Interviewer: The target is a DUF4265 domain-containing protein from Pseudomonas, with this sequence: MPTTILYSDLENAFFWSSSATRLQAEAFICLATGKTYFRGDDELDELPDDIEDGSRYVLVPGKNDLDLGRALVMRFTYRNAPHLEDRILDIFRRKGAYSRFKDLLLANDLLDSWHEYENQAVREALEEWASENGLAVRHGTLD

The starting minibinder is: NNMTKKERKKEFLRRQRIVYELTKQLPEPQASLFLFEKDDYVEEIQDDDSDENLDAQIEKIIELSERVEEQIAKDNQ

Predicted structure:
Amino acid sequence: MPTTILYSDLENAFFWSSSATRLQAEAFICLATGKTYFRGDDELDELPDDIEDGSRYVLVPGKNDLDLGRALVMRFTYRNAPHLEDRILDIFRRKGAYSRFKDLLLANDLLDSWHEYENQAVREALEEWASENGLAVRHGTLD
Amino acid sequence: NNMTKKERKKEFLRRQRIVYELTKQLPEPQASLFLFEKDDYVEEIQDDDSDENLDAQIEKIIELSERVEEQIAKDNQ
Repeated sequence: MPTTILYSDLENAFFWSSSATRLQAEAFICLATGKTYFRGDDELDELPDDIEDGSRYVLVPGKNDLDLGRALVMRFTYRNAPHLEDRILDIFRRKGAYSRFKDLLLANDLLDSWHEYENQAVREALEEWASENGLAVRHGTLD
Repeated sequence: NNMTKKERKKEFLRRQRIVYELTKQLPEPQASLFLFEKDDYVEEIQDDDSDENLDAQIEKIIELSERVEEQIAKDNQ
């Protein structure tokens, strides 16, 4: 039977791994147990000594590894708001892009649509990634 | 401030986790709106991880967490 991980744990690991590369945040899953481990704060005391063993632990991807950052914004735009494409391209060429993207979504009544699109894209990408790595994803609200 | 660069990065990551956990107490899309601001801070650090910029983004994410806490308190009124 494949090792099981809760979707919420996978999503938390994805969130951690989605920080900037320069912040050096990494999340791992133990393939035998489904337990998550985090590097980026006091990691030496909480990480297994063999954390670098790729046969036992898999590194969890971040949003840019799975094309869920700017690439996702552009896919959403093409499918749901192609008339805004030039404005969104300009937004992501400048500082503060996510806040300006939010303002554009609000002004065009697209915020709820974006939220649903992003959540579905993230869920699908994480479930596919987990399956490729021999992990069975379980959805639960039993905390 | 006498933090090393490594300590600054750890402080930002800790504050990011605090914001993330706090936003779970908010309904969507409010939670997502606050997380958009955090994403801009992360992008600033990717562009520039000097000590000065790290300190600036740490200040911003602390202020963000305070605004999230205020919104949670308001929703509980």

Designer: Every structure and every effect on binding here is computed, not measured.

Interviewer: The first mutant takes binder aspartate 49 to glutamate. This loop residue forms a salt bridge with the target's Arg22. What happens?

Designer: It is predicted to bind worse, so the starting design remains the reference. Glutamate keeps the same packing and salt bridge, leaving the decline unexplained.

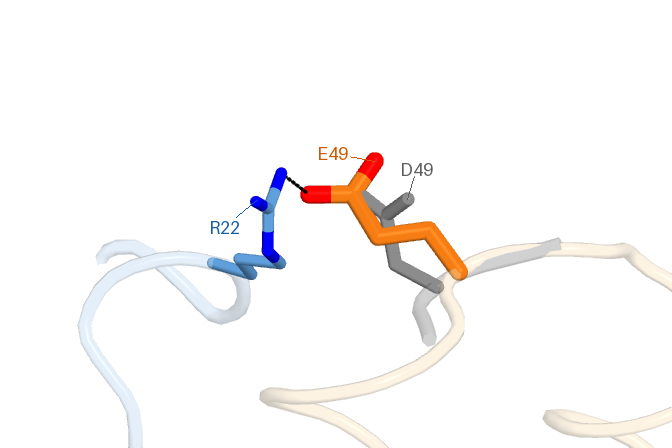
Aspartate 49 to glutamate beside target Arg22, with the old side chain gray, the new one orange and target residues blue. Only one of the repeated predictions is pictured each time, with dashes for its possible hydrogen bonds; a bond that most other predictions lack is treated as absent in the text.

Interviewer: What about aspartate 40 to methionine, in the binder's second helix? The aspartate touches target Gly96 and Tyr98, hydrogen bonding to the backbone of Ala97, Tyr98 and Ser99 and to the Ser99 side chain.

Designer: The modelled interface deteriorates sharply. The binder shifts, and methionine only grazes target Lys102. Aspartate probably caps the exposed backbone amides at the start of a target helix, which methionine cannot do.

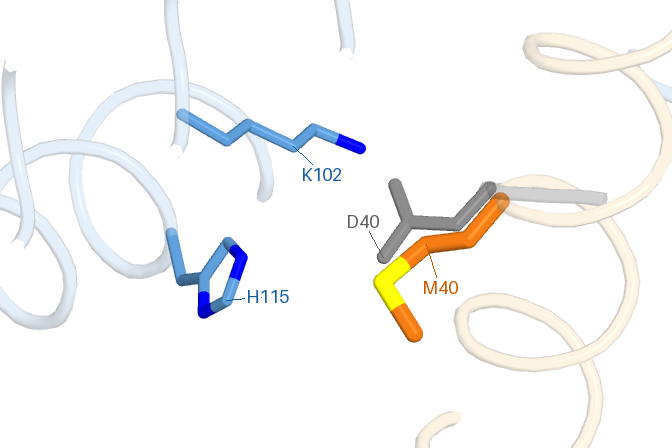
Aspartate 40 to methionine near target Lys102 and His115, with the old binder overlaid on the new pose.

Interviewer: And aspartate 40 to glutamate, at that same site?

Designer: Predicted binding is much weaker. Glutamate bonds to target Ser99 and pairs with Lys102, but the Ala97 and Tyr98 backbone bonds go and the binder moves. The cap seems to depend on length as well as charge.

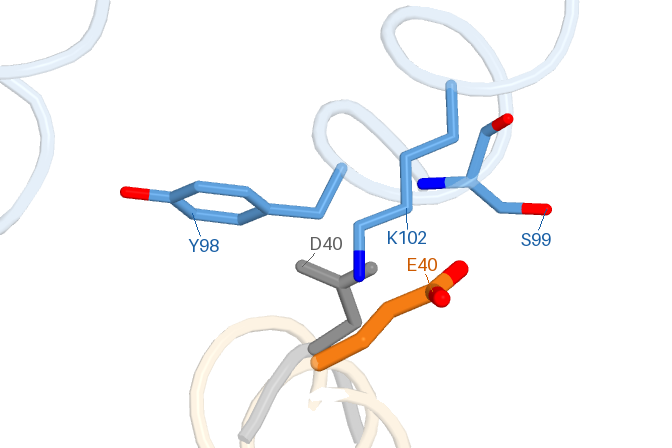
Aspartate 40 to glutamate near target Tyr98, Ser99 and Lys102, with the old binder overlaid on the new pose.

Interviewer: One mutant combines leucine 13 to asparagine, arginine 17 to glutamate, lysine 24 to aspartate and lysine 38 to alanine. On the target, the leucine contacts Trp16, Leu23, Ala25 and Gly40, the arginine Trp16, and the lysines Asn12 and Phe15 respectively. How does it fare?

Designer: It is far inferior by the score, with no reliable placement. Losing nonpolar packing while adding acids near an acidic target loop may contribute, but no replacement can be singled out.

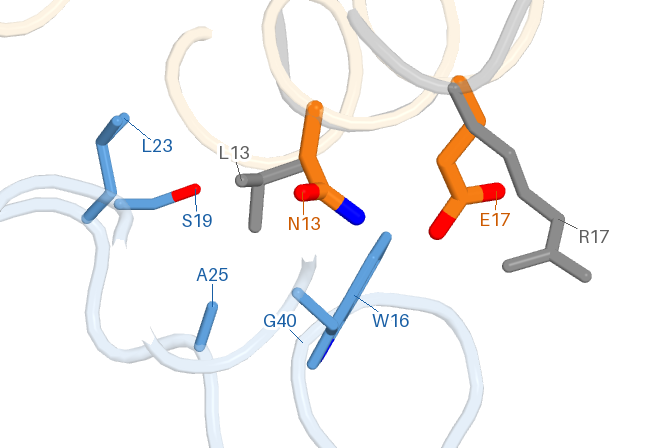
Leucine 13 to asparagine and arginine 17 to glutamate, superposed on the earlier pose near target Trp16, Leu23 and Ala25.

Interviewer: What does lysine 10 to isoleucine do? This lysine in the binder's first helix pairs with target Asp42.

Designer: The mutant is predicted to bind much more weakly. Isoleucine rests against target Asp41 and Asp42 without a salt bridge, suggesting that this acidic loop prefers a positive partner.

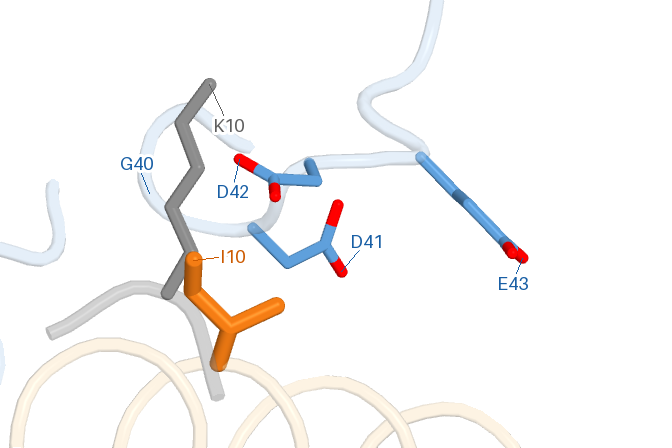
Lysine 10 to isoleucine beside target Gly40, Asp41, Asp42 and Glu43.

Interviewer: How about glutamate 37 to aspartate, in the second helix? The glutamate only brushes target Ser99.

Designer: The modelled interface improves, and this becomes the reference. Aspartate hydrogen bonds to target Ser99 and forms a salt bridge with Lys102, while binder Asp40 gives up its bond to that serine's side chain. The shorter acid apparently positions its charge better.

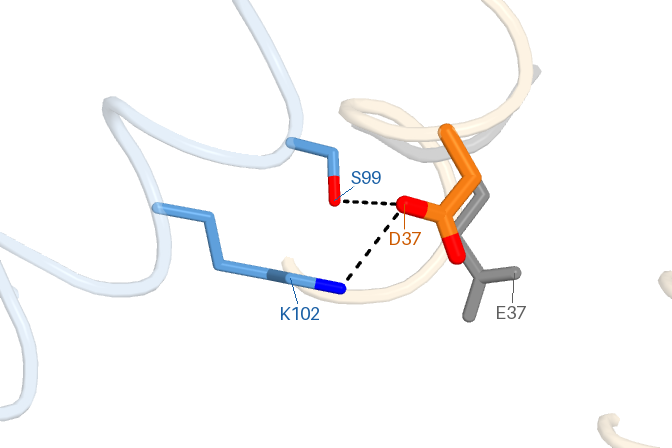
Glutamate 37 to aspartate beside target Ser99 and Lys102.

Interviewer: Now take phenylalanine 12 to arginine, arginine 17 to valine, lysine 24 to glutamine and aspartate 40 to glutamate. On the target, the phenylalanine meets Leu23, the arginine Trp16, Asp41 and Glu43, the lysine Asn12, and the aspartate Gly96 through Ser99. The result?

Designer: It is predicted to bind far worse, and its position is uncertain. Glutamate at 40 is damaging alone in the starting design, so it may contribute, as may the lost salt bridges of binder Arg17.

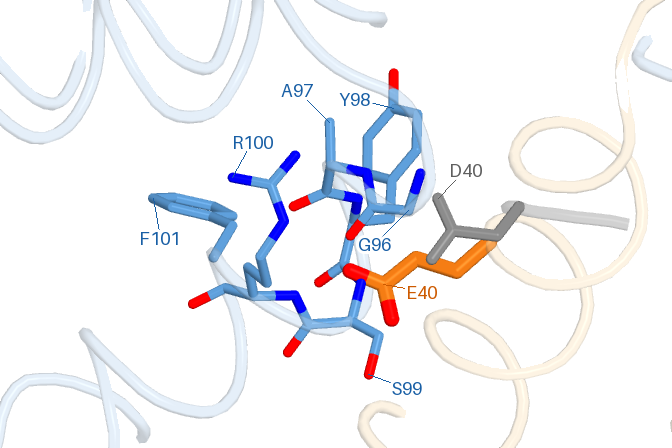
Aspartate 40 to glutamate, superposed on the earlier pose near target Gly96 through Phe101.

Interviewer: And glutamine 16 to arginine? This first-helix glutamine lies against target Phe15 and hydrogen bonds to Ser19.

Designer: By the score it is far inferior to this reference. No dependable binding arrangement emerges, so there are no contacts to explain why.

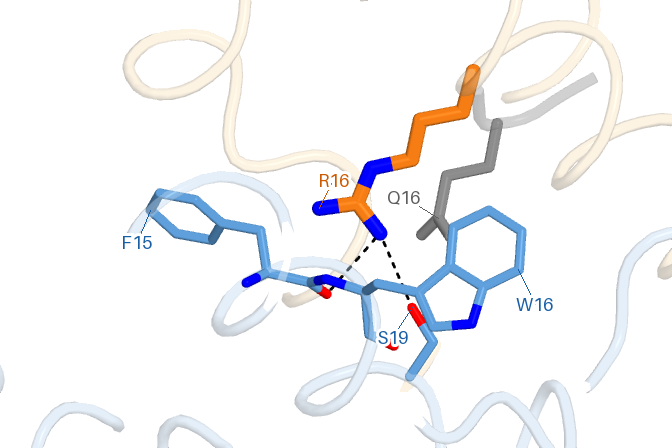
Glutamine 16 to arginine near target Phe15, Trp16 and Ser19.

Interviewer: What of glutamate 28 to proline, early in the second helix, where the glutamate leans on target His115?

Designer: Predicted binding is about the same, and the reference stays. Proline still touches His115, although binder Pro29 loses target Leu111. Helix starts often accommodate proline, which may explain the tolerance.

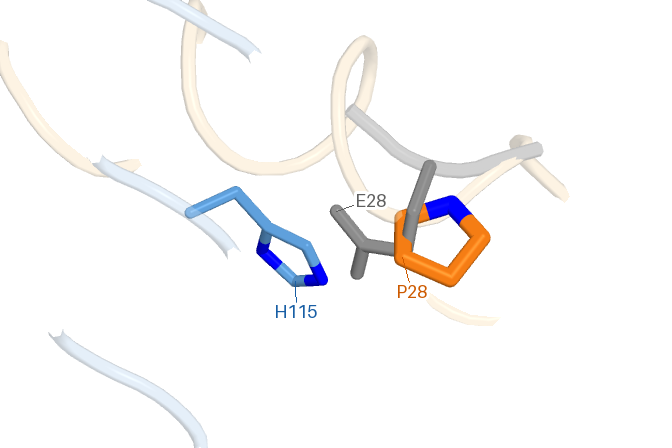
Glutamate 28 to proline beside target His115.

Interviewer: Next is leucine 13 to tryptophan. The leucine sits in the first helix, among target Trp16, Leu23, Ala25 and Gly40. What follows?

Designer: The modelled interface deteriorates greatly. The binder sits differently, and tryptophan retains only target Trp16. Its large ring probably cannot fit the space that leucine fills.

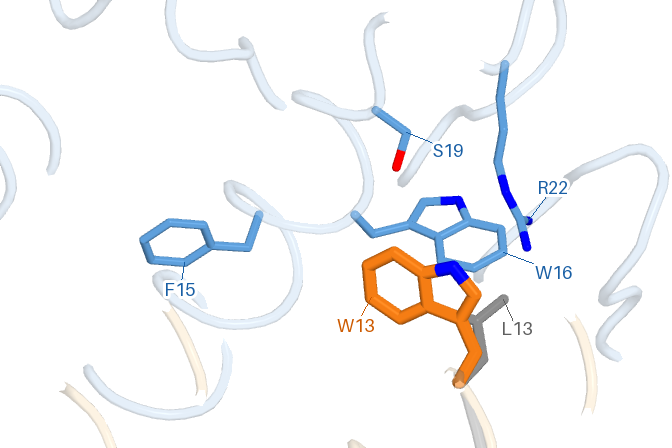
Leucine 13 to tryptophan near target Phe15, Trp16, Ser19 and Arg22, with the old binder overlaid on the new pose.

Interviewer: And lysine 38 to methionine, where the second helix lies against target Phe15?

Designer: This is predicted to bind more tightly, so Met38 joins Asp37 in the reference. Methionine touches the same ring, and likely suits it by offering a flexible nonpolar chain with no charge to strip of water.

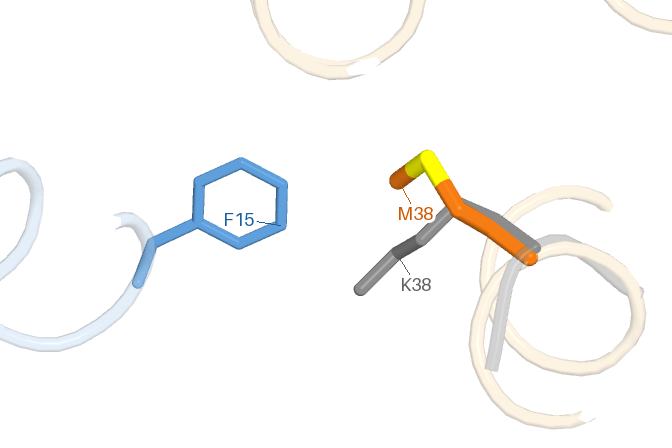
Lysine 38 to methionine beside target Phe15.

Interviewer: Consider leucine 13 to methionine, proline 29 to alanine, glutamine 46 to lysine and leucine 54 to valine. On the target, the first occupies the Trp16 patch, the proline touches Leu111, the glutamine engages Ala20 through Arg22, and the other leucine skims Leu23. How do they do together?

Designer: Expected binding is much weaker. Methionine keeps target Trp16 and Ala25 but loses Leu23 and Gly40, while the other new residues make little or no contact. Binder Lys9 also loses target Arg22, so a loosened hold around Arg22 and Leu23 is a plausible shared cause.

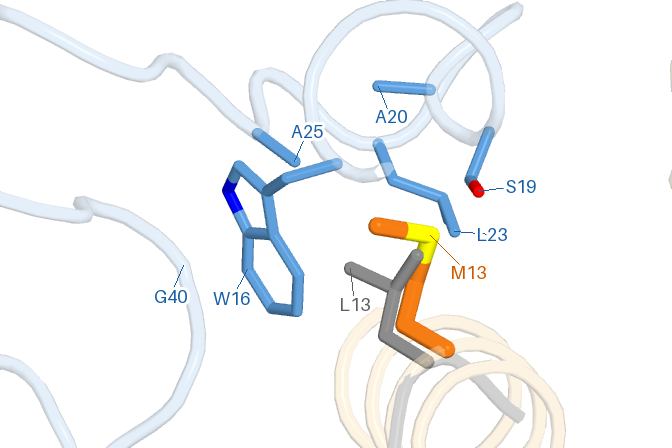
Leucine 13 to methionine among target Trp16, Leu23, Ala25 and Gly40.

Interviewer: What about glutamine 46 to aspartate? At the end of the second helix, the glutamine touches target Ala20 and bonds to the Thr21 backbone, while its own backbone bonds to Arg22.

Designer: The score is essentially level, so glutamine stays. Aspartate preserves those contacts and adds packing on target Thr21 and a bond to the Arg22 backbone. Either side chain seems adequate as a hydrogen bond acceptor.

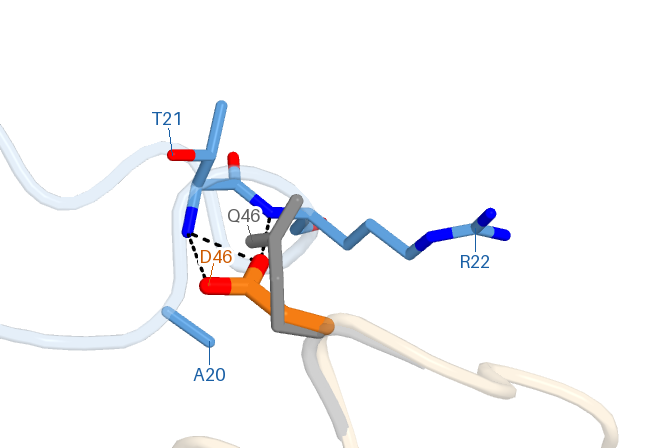
Glutamine 46 to aspartate beside target Ala20, Thr21 and Arg22.

Interviewer: Another mutant has glutamine 16 to valine, phenylalanine 36 to arginine, methionine 38 to lysine and aspartate 40 to methionine. The phenylalanine nestles among target Tyr98, Phe101, Lys102, Leu105, Leu111 and Trp114, and the others cover Phe15, Ser19 and Gly96 through Ser99. What is predicted?

Designer: Far worse binding is predicted. In a shifted pose, valine meets target Trp16, lysine bonds to Asn12, arginine leaves the nonpolar pocket and methionine finds no lasting partner. Lys38 and Met40 are each unfavorable in earlier binders, so arginine need not be the cause.

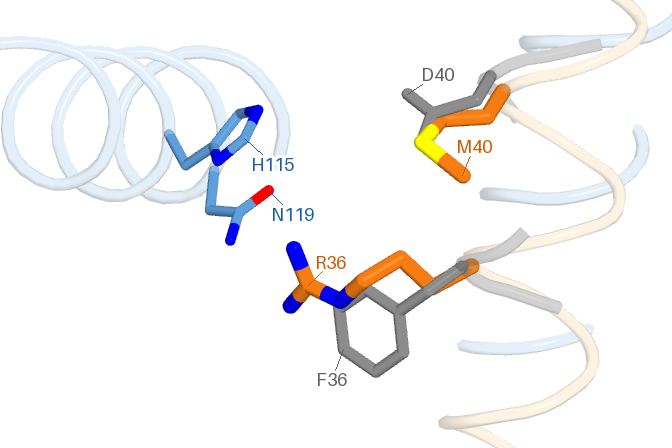
Phenylalanine 36 to arginine and aspartate 40 to methionine near target His115 and Asn119, with the old binder overlaid on the new pose.

Interviewer: What does glutamine 16 to arginine do in the current reference, where the glutamine still contacts target Phe15 and Ser19?

Designer: Predicted binding hardly changes, and the replacement is not kept. Arginine lies against both residues and bonds to the Phe15 backbone. The earlier arginine mutant differs only in having lysine at 38. Both binder positions face that ring, so methionine may remove a repulsion between positive charges.

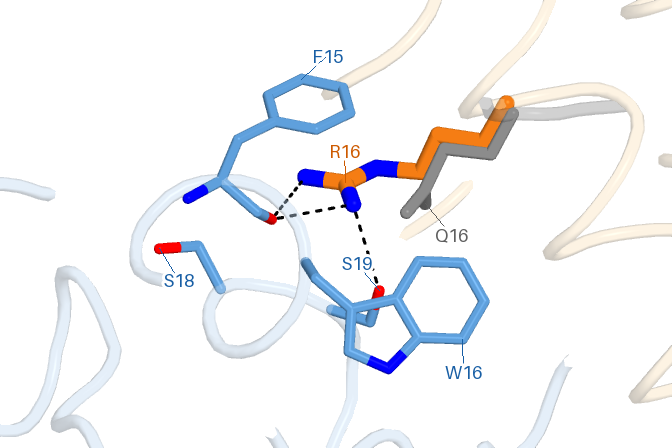
Glutamine 16 to arginine beside target Phe15, Trp16, Ser18 and Ser19.

Interviewer: Take phenylalanine 12 to methionine, aspartate 40 to tyrosine, glutamate 43 to phenylalanine and isoleucine 45 to valine. On the target, the phenylalanine touches Leu23, the aspartate Gly96 through Ser99, the glutamate Arg70 and Tyr98, and the isoleucine Ala20 and Leu23. Where does that land?

Designer: About even by the score, leaving the reference unchanged. The binder shifts, and tyrosine lies against target Tyr98 and Lys102 while bonding to Trp114 and Glu118. Methionine keeps Leu23, phenylalanine keeps Tyr98, and valine scarcely reaches Arg22. The new contacts may offset the lost cap in this combination.

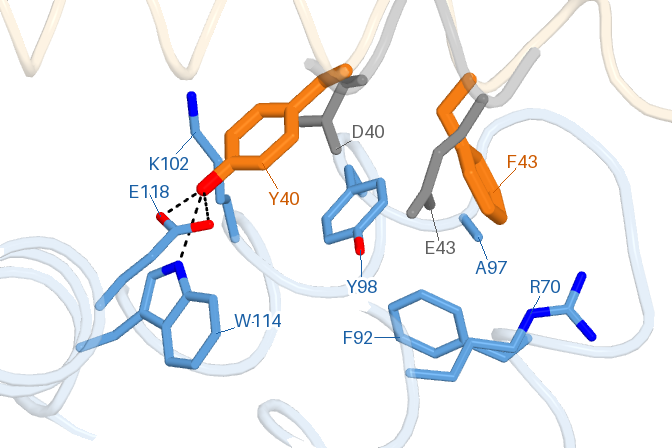
Aspartate 40 to tyrosine and glutamate 43 to phenylalanine near target Arg70, Tyr98, Trp114 and Glu118, with the old binder overlaid on the new pose.

Interviewer: And arginine 15 to leucine, at a first-helix position with no consistent target contact?

Designer: The modelled interface is about as good, and arginine stays. Binder Ser32 gains a bond to target His115, but leucine itself finds no partner, which probably explains the indifference.

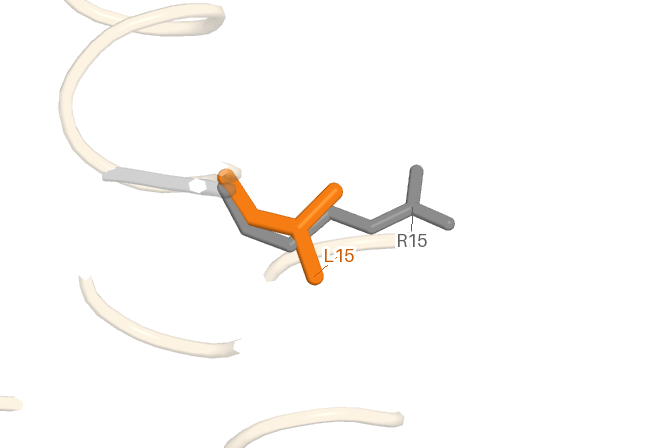
Arginine 15 to leucine, with no target residue near enough to draw.

Interviewer: How about asparagine 1 to glycine, glutamine 25 to glycine, proline 29 to glutamate and glutamine 46 to leucine? The first two lack stable contacts, the proline meets target Leu111, and the remaining glutamine engages Ala20 through Arg22.

Designer: The mutant is predicted to bind much worse. Neither glycine nor the glutamate holds the target, and leucine retains target Arg22 but loses Ala20 and the Thr21 bond. Those losses, or a helix loosened by glycine, could contribute, but their effects cannot be separated.

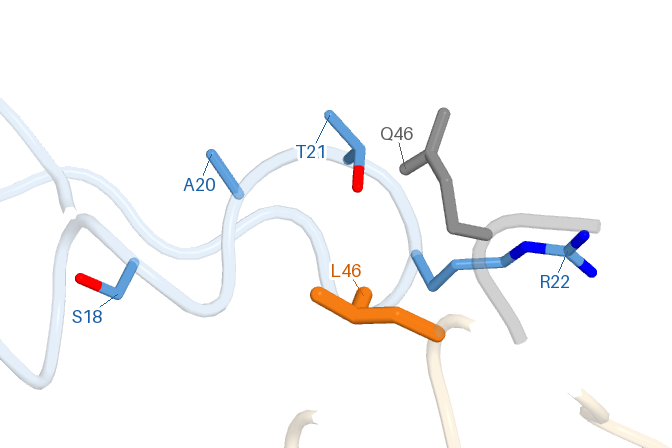
Glutamine 46 to leucine near target Ser18, Ala20, Thr21 and Arg22.

Interviewer: Now combine glutamine 16 to arginine, arginine 17 to phenylalanine, phenylalanine 36 to leucine and aspartate 47 to glutamine. On the target, the glutamine contacts Phe15 and Ser19, the arginine Trp16 and Leu44, and the phenylalanine the pocket around Phe101, while the aspartate grazes Arg22. What happens?

Designer: It is superior by the score and becomes the reference. The new phenylalanine spreads across target Asn12, Phe15, Trp16, Phe38 and Leu44, and arginine bonds to the Phe15 backbone. Leucine touches only Lys102, and glutamine stays marginal. The added aromatic packing is a plausible reason, though no mutant isolates it.

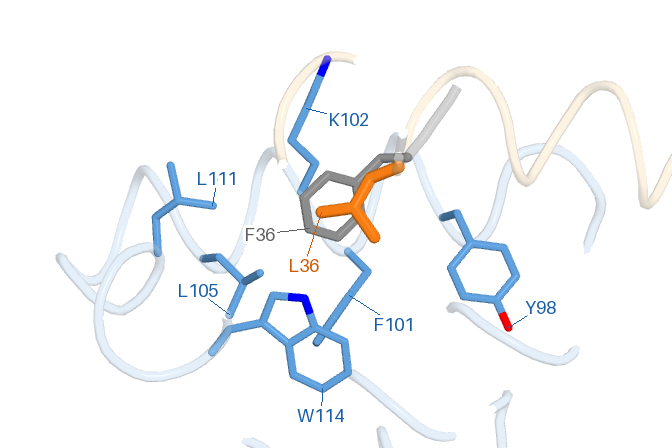
Phenylalanine 36 to leucine near target Tyr98, Phe101, Lys102, Leu105, Leu111 and Trp114.

Interviewer: Which design is best overall?

Designer: That one, carrying Arg16, Phe17, Leu36, Asp37, Met38 and Gln47. It has a confidently modelled interface and is predicted to bind far better than the start. Its sequence is: NNMTKKERKKEFLRRRFIVYELTKQLPEPQASLFLLDMDDYVEEIQQDDSDENLDAQIEKIIELSERVEEQIAKDNQ

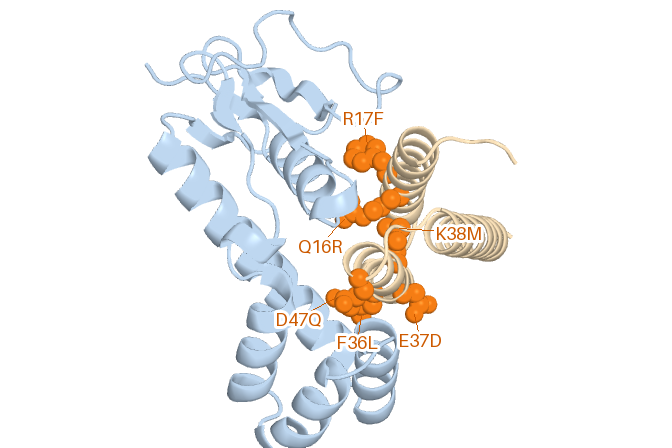
The final complex, with the target pale blue, the binder pale orange and side chains that differ from the start as orange spheres.

Interviewer: What does this target want from a binder?

Designer: The predictions favor nonpolar packing around target Phe15, Trp16 and Leu23, with leucine at binder position 13, methionine at 38 and possibly an aromatic ring at 17. They also favor well-placed polar groups: lysine at 10 for target Asp42, aspartate at 37 for target Ser99 and Lys102, aspartate at 40 for the target backbone from Ala97 to Ser99, glutamine or aspartate at 46 for target Thr21, and aspartate at 49 for target Arg22.

They argue against tryptophan at binder position 13, isoleucine at 10, methionine at 40 and the longer acid at 37, 40 or 49. Other choices depend on their company: arginine at 16 is tolerated with methionine at 38 but not with lysine, and tyrosine at 40 and leucine at 36 have support only within combinations.